Reading a nanobody interface with a bacterial CGGC domain-containing protein

This site on a bacterial CGGC domain-containing protein poses a mixed chemical problem: methionine, leucine and proline lie among charged side chains and loop backbone. A binder must cover the greasy parts while compensating polar groups for the water they lose.

Target: MMTKVGIIGCKLRWDMGCPRYSSHVSCFLACMNKKGAFSNLEDPVVVSFCSCNGCPGKGRFEKAEIMKNDLKVDVIMLASCCYKPPKCTNIDQSARDIEEKLKIRVIRGTVTESCGEMSSKK

Starting nanobody: QLQLVESGGGLVQAGGSLRLSCTASGFAYSMGWFRQGPGKEREFVASISVKYGYTNYADSVKGRFTISRDNAKNTLYLQMNSLKSEDTAVYYCAAEREYPYDDEDYYEDDYYWGKGTRVTVSS

Structure prediction before any mutation:
Amino acid sequence: MMTKVGIIGCKLRWDMGCPRYSSHVSCFLACMNKKGAFSNLEDPVVVSFCSCNGCPGKGRFEKAEIMKNDLKVDVIMLASCCYKPPKCTNIDQSARDIEEKLKIRVIRGTVTESCGEMSSKK
Amino acid sequence: QLQLVESGGGLVQAGGSLRLSCTASGFAYSMGWFRQGPGKEREFVASISVKYGYTNYADSVKGRFTISRDNAKNTLYLQMNSLKSEDTAVYYCAAEREYPYDDEDYYEDDYYWGKGTRVTVSS
Repeated sequence: MMTKVGIIGCKLRWDMGCPRYSSHVSCFLACMNKKGAFSNLEDPVVVSFCSCNGCPGKGRFEKAEIMKNDLKVDVIMLASCCYKPPKCTNIDQSARDIEEKLKIRVIRGTVTESCGEMSSKK
Repeated sequence: QLQLVESGGGLVQAGGSLRLSCTASGFAYSMGWFRQGPGKEREFVASISVKYGYTNYADSVKGRFTISRDNAKNTLYLQMNSLKSEDTAVYYCAAEREYPYDDEDYYEDDYYWGKGTRVTVSS
């Protein structure tokens, strides 16, 4: 059973350039190889991947709403870069707002394990 | 374990110029500059990919700031011209290290930050 995933990353990371020339390949490879937070998902497939529009998390909720309602994702993942220093100041509140208002599962992390707060193991 | 050391910050009058430097202790995949002004969130300024030299700039600094790198010295530069009071901030060097795809640890935390150098632009 395929799990349709939407990923929302950090604008700072996107502007810096994610690994391998801003290809964002680390999140895609983690999904394909079921690593990190993808390891507990059944047949995960990334169907949408974007960043917020600027600090702190501008536009993130609206993008999550589009992913849920228009793109029909099963889960929204907040990419690990949102949690790396400097951690996005409103990321935890965004995760709660998306879960509660959109009624969709939110996973906190991508390339690092999500744990319901056991966020990283390395 | 990549260490980043910034230098070149200081006090400068509006319209003036400064050049920031950041020396890395090892190989970096990409490097960039961020800044944090008083009471503001840290924001992106500019980045450069180390291997191919692709650059990216925040809109607020385009045409005024130039990022460059000296591969032999493993040193990142930010030439800041036509400085404005809005450019007052602590400037941080950042670098990313790439881990191999097939290494089981290759998706771990790969961002490193310097301690910052202060730039103050006076009127």

All structures and binding outcomes here are computer predictions, not measurements. Numbering is sequential along each chain and follows no antibody scheme. Target residues are marked as such; all others are the binder's. Each mutant is built on and compared with the reference, the best design so far.

Q: Is E108H bad news for binding?

A: No, the prediction is neither good nor bad. Glutamate only grazes target K84, and histidine only grazes target K84 and V111, so little seems at stake. The reference stays.

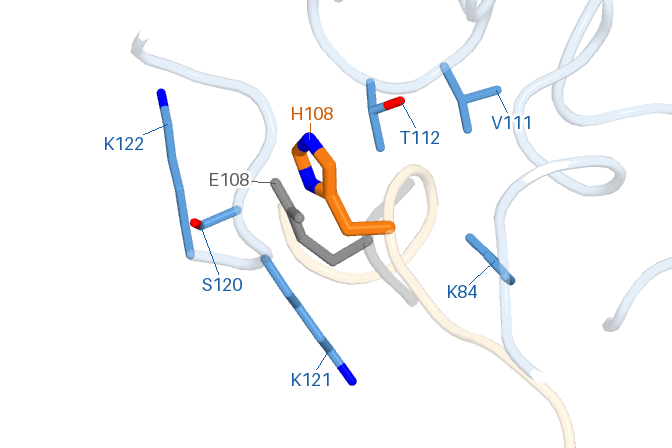
E108H near target K84 and V111, with the old side chain gray, the new one orange and target residues blue. Each close-up shows one of several predicted models, with close polar atoms joined by dashes; the text goes by what most predictions agree on, which may be fewer bonds.

Q: Is the binder worse than the reference after Y52W and N56S?

A: No, it is predicted to bind about the same. Either aromatic ring at 52 rests against target Y21. Position 56 loses a faint touch on target D15, and S47 leaves target M16, at no evident cost. Neither replacement is kept.

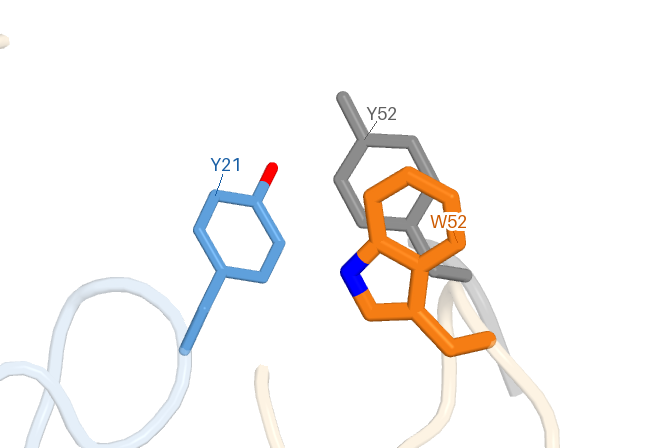
Y52W beside target Y21.

Q: Do G32Q and Y101H compromise binding?

A: Yes, predicted binding suffers. In the reference, G32 brushes target M16 and Y101 lies against target L29. The mutant cannot be placed reliably, so contacts cannot explain the loss or assign it to either replacement.

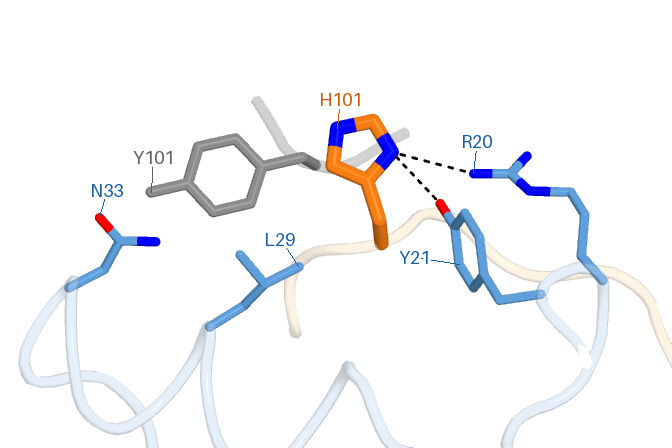
Y101H with target R20, Y21, L29 and N33.

Q: Would S30T disrupt binding?

A: No, it greatly enhances predicted binding, and this mutant becomes the reference. Serine skims target M16 and G17, whereas threonine, with its extra methyl, packs against that methionine. The pose also shifts: R42 reaches target L12, and E96 gains a salt bridge and a backbone hydrogen bond with target R20, while E41 and S47 lose hydrogen bonds. The gain may owe much to this rearrangement.

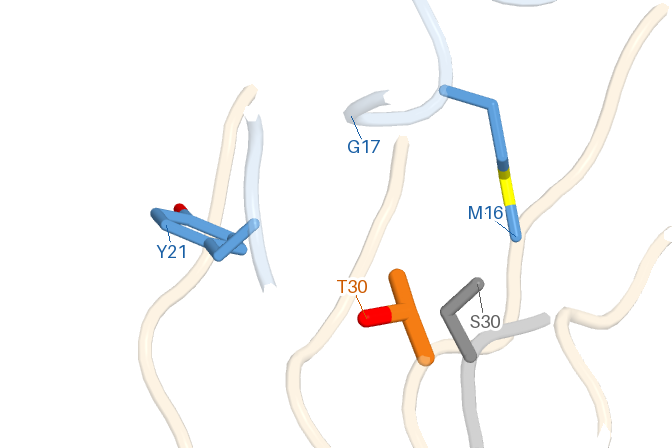
S30T with target M16, G17 and Y21.

Q: If I introduce Y99N and Y107P, does binding go down?

A: Yes, predicted binding drops. Y99 contacts target R20 and hydrogen-bonds to target S26; in the shifted pose, asparagine meets target Y21 instead. Y107 covers target L29, A30 and K35 and hydrogen-bonds to target N33, while proline merely grazes target K84. Losing either tyrosine could be responsible.

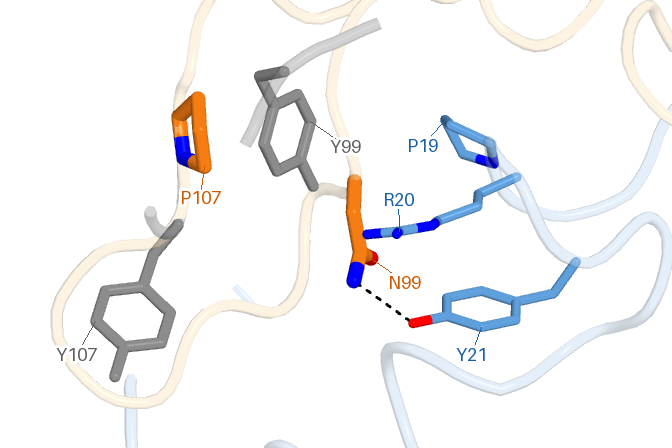
Y99N and Y107P with target P19, R20 and Y21, the old binder laid onto the new pose.

Q: Are S49I and Y106D bad news for binding?

A: No, the prediction is good news, and both enter the reference. The pose moves, and position 49 trades target Y21 for target S22. Y106 scarcely touches target S26, and aspartate finds no steady partner. Elsewhere, F44 gains target M16 and E41 regains its hydrogen bond to target T89, although E96 loses its bridge to target R20. Neither replacement can be credited alone.

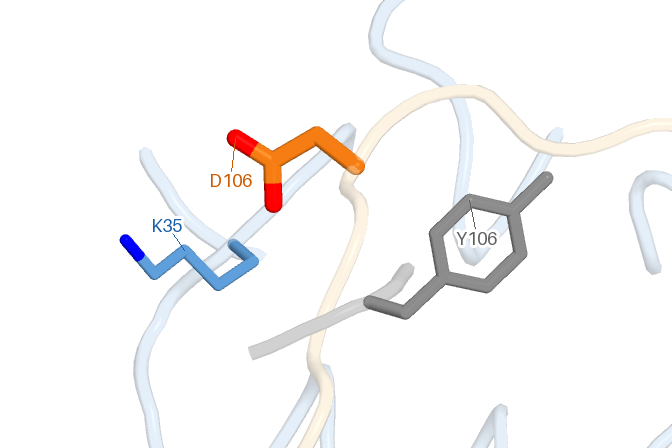
Y106D with target K35, the old binder laid onto the new pose.

Q: Is the binder worse after G32V and D109W?

A: Yes, it is predicted to bind far worse. Both positions gain contacts: valine packs against target M16, and tryptophan against target R13, P19 and C81. However, T30, R42 and F44 lose their packing on target M16, L12 and D15, respectively. Added bulk may displace these neighbours, and removing an acid near basic target residues may also hurt.

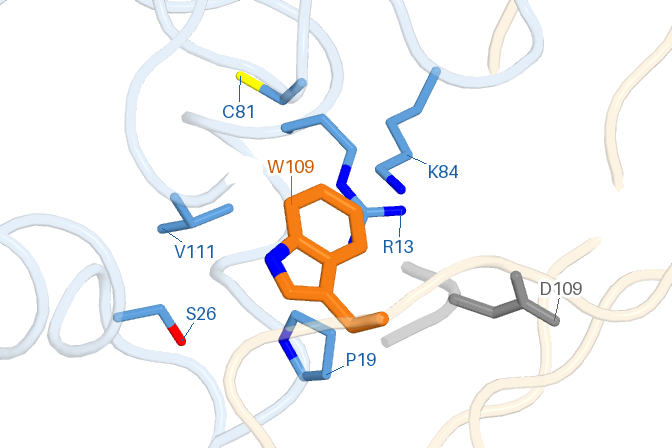
D109W with target R13, P19, C81 and K84.

Q: Would E108D disrupt binding?

A: No, it enhances predicted binding and joins the reference. E108 makes a backbone hydrogen bond with target K84; aspartate forms a salt bridge with that lysine and rests against target T112. D103 also gains a bridge to target R20. Since the charge is unchanged, the shorter side chain probably places it better.

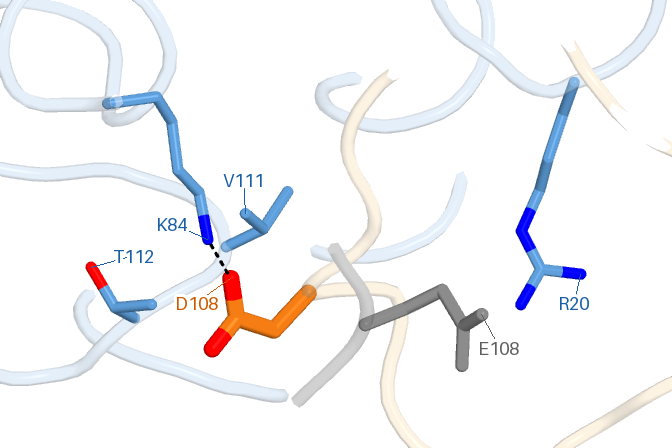
E108D with target R20, K84, V111 and T112.

Q: If I introduce Y29F and D106F, does binding go down?

A: Yes, modelled binding drops. Without its hydroxyl, residue 29 keeps target Y21 but loses target S22. F106 retains the backbone hydrogen bond to target R20 and adds packing there, but the D103 salt bridge disappears. Less negative charge beside that arginine may matter, though the two replacements are not separated.

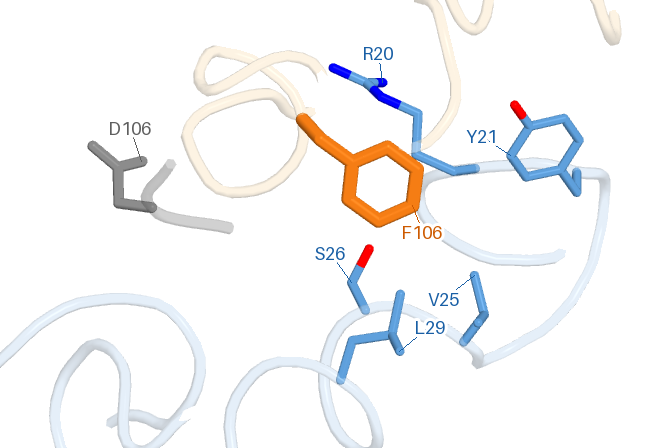
D106F with target R20, S26 and L29, the old binder laid onto the new pose.

Q: Is I49R bad news for binding?

A: Yes, the prediction is bad news. Both side chains lie against target S22, but arginine finds no salt bridge, and D103 loses its own to target R20. An extra positive charge plausibly suits this already basic site poorly.

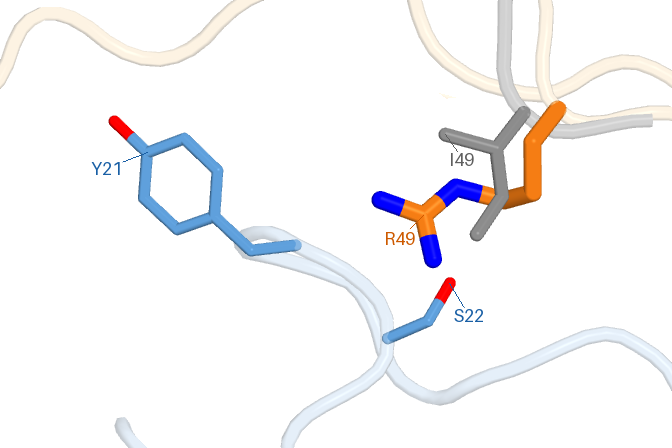
I49R beside target Y21 and S22.

Q: Is the binder worse than the reference after Y111V?

A: Yes, it is expected to bind worse. Tyrosine spans target R13, M16, G17 and P19 and hydrogen-bonds to the target backbone at R13 and G17. Valine keeps only the packing on target R13 and M16, so lost reach and hydrogen bonding probably explain the decline.

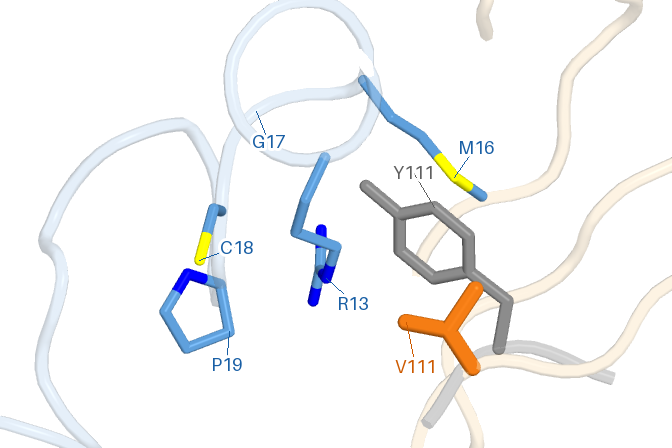
Y111V with target R13, M16, G17 and P19.

Q: Do Y29S and R97W compromise binding?

A: No, predicted binding is intact, and the reference stays. Y29 lies against target Y21 and S22, and R97 skims target P19; both new residues only brush target R20. The ring at 29 seems dispensable in this pairing, as does the D103 salt bridge, which also disappears.

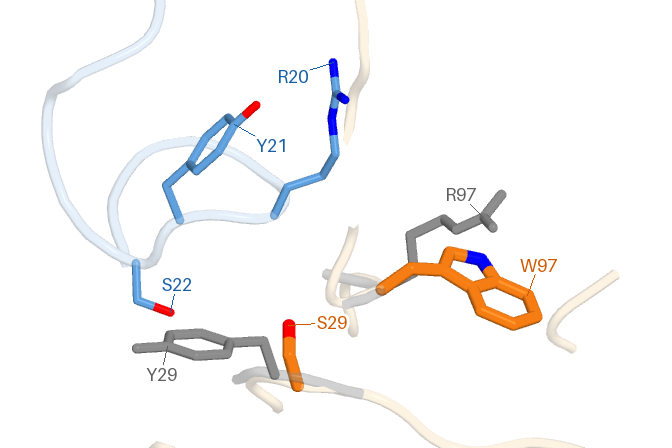
Y29S and R97W with target R20, Y21 and S22.

Q: Would A94Y disrupt binding?

A: Yes, modelled binding weakens. Alanine hardly reaches target M16, while tyrosine packs against it and hydrogen-bonds to its backbone. Yet T30 loses that methionine and F34 loses target L12, suggesting that the ring crowds an existing fit.

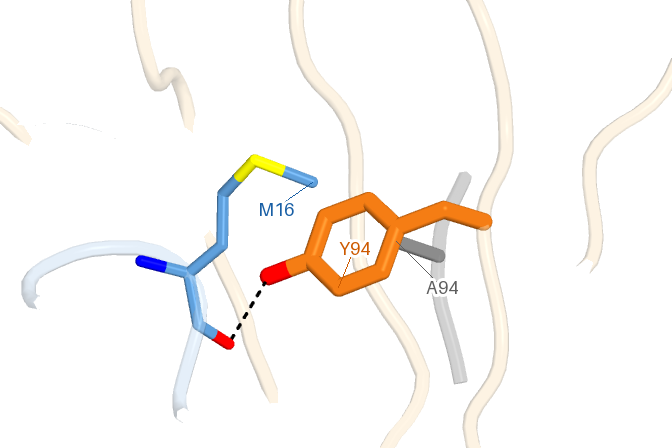
A94Y beside target M16.

Q: If I introduce Y107H, does binding go down?

A: Yes, predicted binding drops sharply. Tyrosine contacts target R20, L29, A30, K35 and V111 and hydrogen-bonds to target N33. Histidine merely grazes target K84, and S47, N56 and Y99 lose contacts too. The smaller, more polar ring apparently cannot hold this patch, which also fits the earlier loss with proline here.

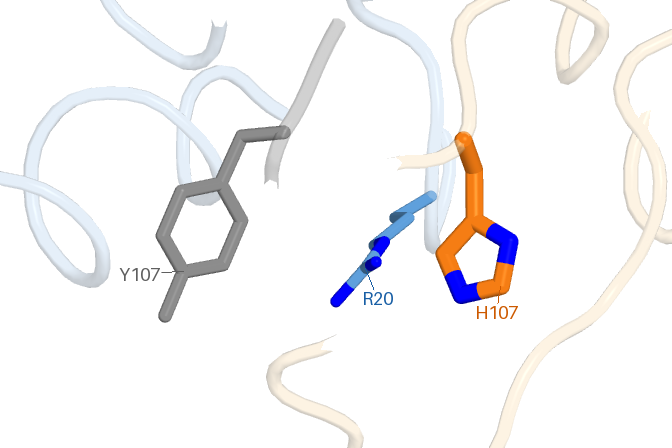
Y107H with target R20, the old binder laid onto the new pose.

Q: Is A95Y bad news for binding?

A: Yes, the prediction is very bad news. Both residues scarcely touch target M16, so direct contacts do not explain it. S47 leaves that methionine, E96 loses its hydrogen bond to the target S22 backbone, and D103 loses its bridge. The large ring may disturb the binder's own packing.

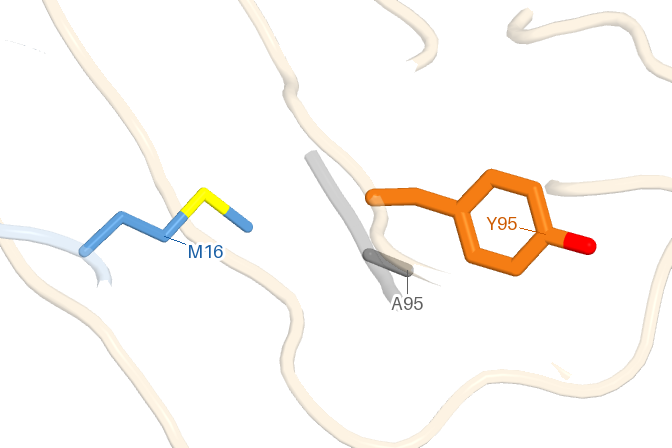
A95Y beside target M16.

Q: Is the binder worse after N56H?

A: No, computed binding is about the same. Asparagine hydrogen-bonds to the backbone of target D15, whereas histidine packs against that residue, perhaps an even trade. The reference is unchanged.

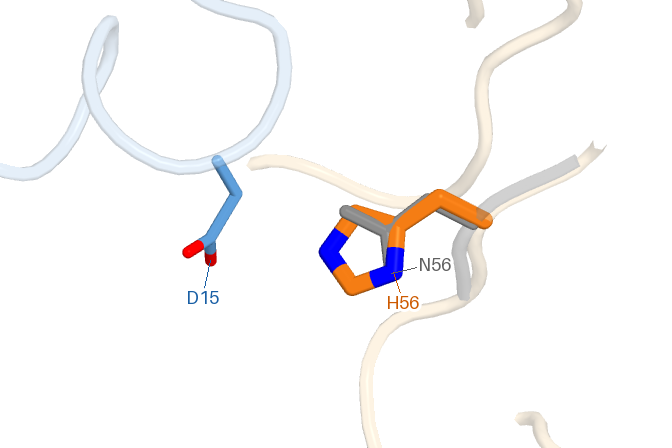
N56H beside target D15.

Q: Does T30S compromise binding?

A: No, predicted binding is intact. Serine gives up packing on target M16 but keeps the hydrogen bond to target S22. Threonine's earlier advantage therefore seems to depend on context, with the methyl mattering little after the later replacements. The reference retains T30.

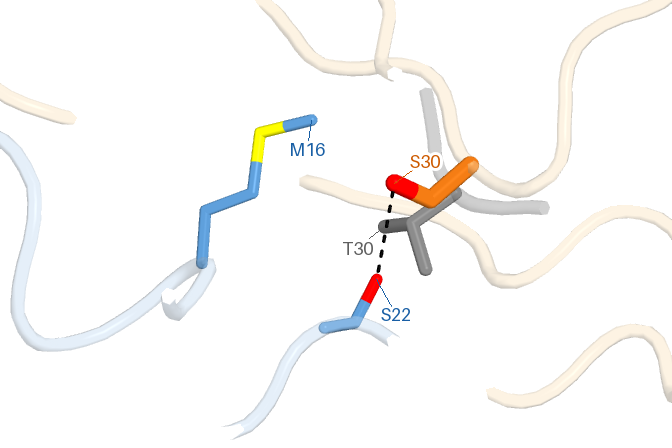
T30S with target M16 and S22.

Q: Would I49Y disrupt binding?

A: No, modelled binding looks undisturbed, and the reference keeps I49. Tyrosine rests against target S22 as isoleucine does. The D103 bridge is lost here too, so arginine's poorer result at 49 more likely reflects its charge than its size or that missing bridge.

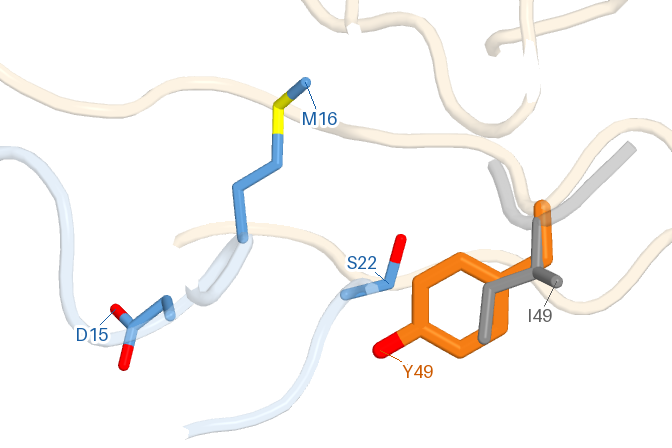
I49Y with target D15, M16 and S22.

The best design in the series carries S30T, S49I, Y106D and E108D. It is predicted to bind far better than the start, with a confidently modelled interface.

Final nanobody: QLQLVESGGGLVQAGGSLRLSCTASGFAYTMGWFRQGPGKEREFVASIIVKYGYTNYADSVKGRFTISRDNAKNTLYLQMNSLKSEDTAVYYCAAEREYPYDDEDDYDDDYYWGKGTRVTVSS

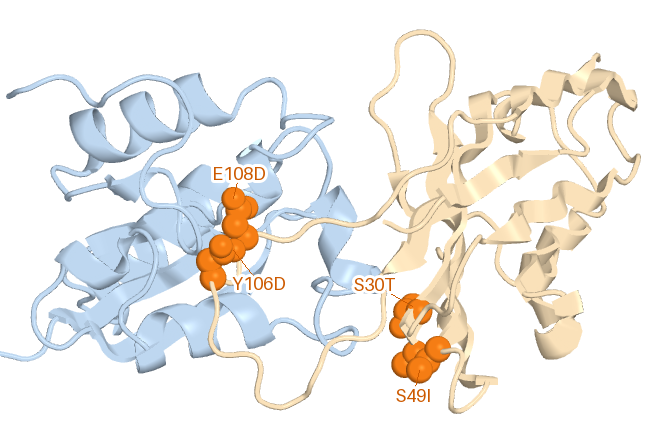
The final complex, with the target pale blue, the binder pale orange and side chains that differ from the start as orange spheres.

Against this target, the predictions favor tyrosines at 107 and 111, each combining broad packing with hydrogen bonding. Y107 covers the target helix around L29 and N33, while Y111 lies along target R13 to P19. T30, F34, F44 and S47 surround target M16. Aspartate is favored at 108, facing target K84, and further acids pair with the arginines: D110 with target R13, and D103 and D109 with target R20, though the D103 bridge appears expendable.

In the final setting, the predictions accept threonine or serine at 30, isoleucine or tyrosine at 49, and asparagine or histidine at 56. They disfavor arginine at 49, smaller residues at 107 or 111, and large rings in place of A94 or A95. Keeping G32 also looks prudent, although it is only ever replaced alongside another residue. Around target M16, they favor preserving the existing fit over adding bulk, even when that bulk makes new contacts.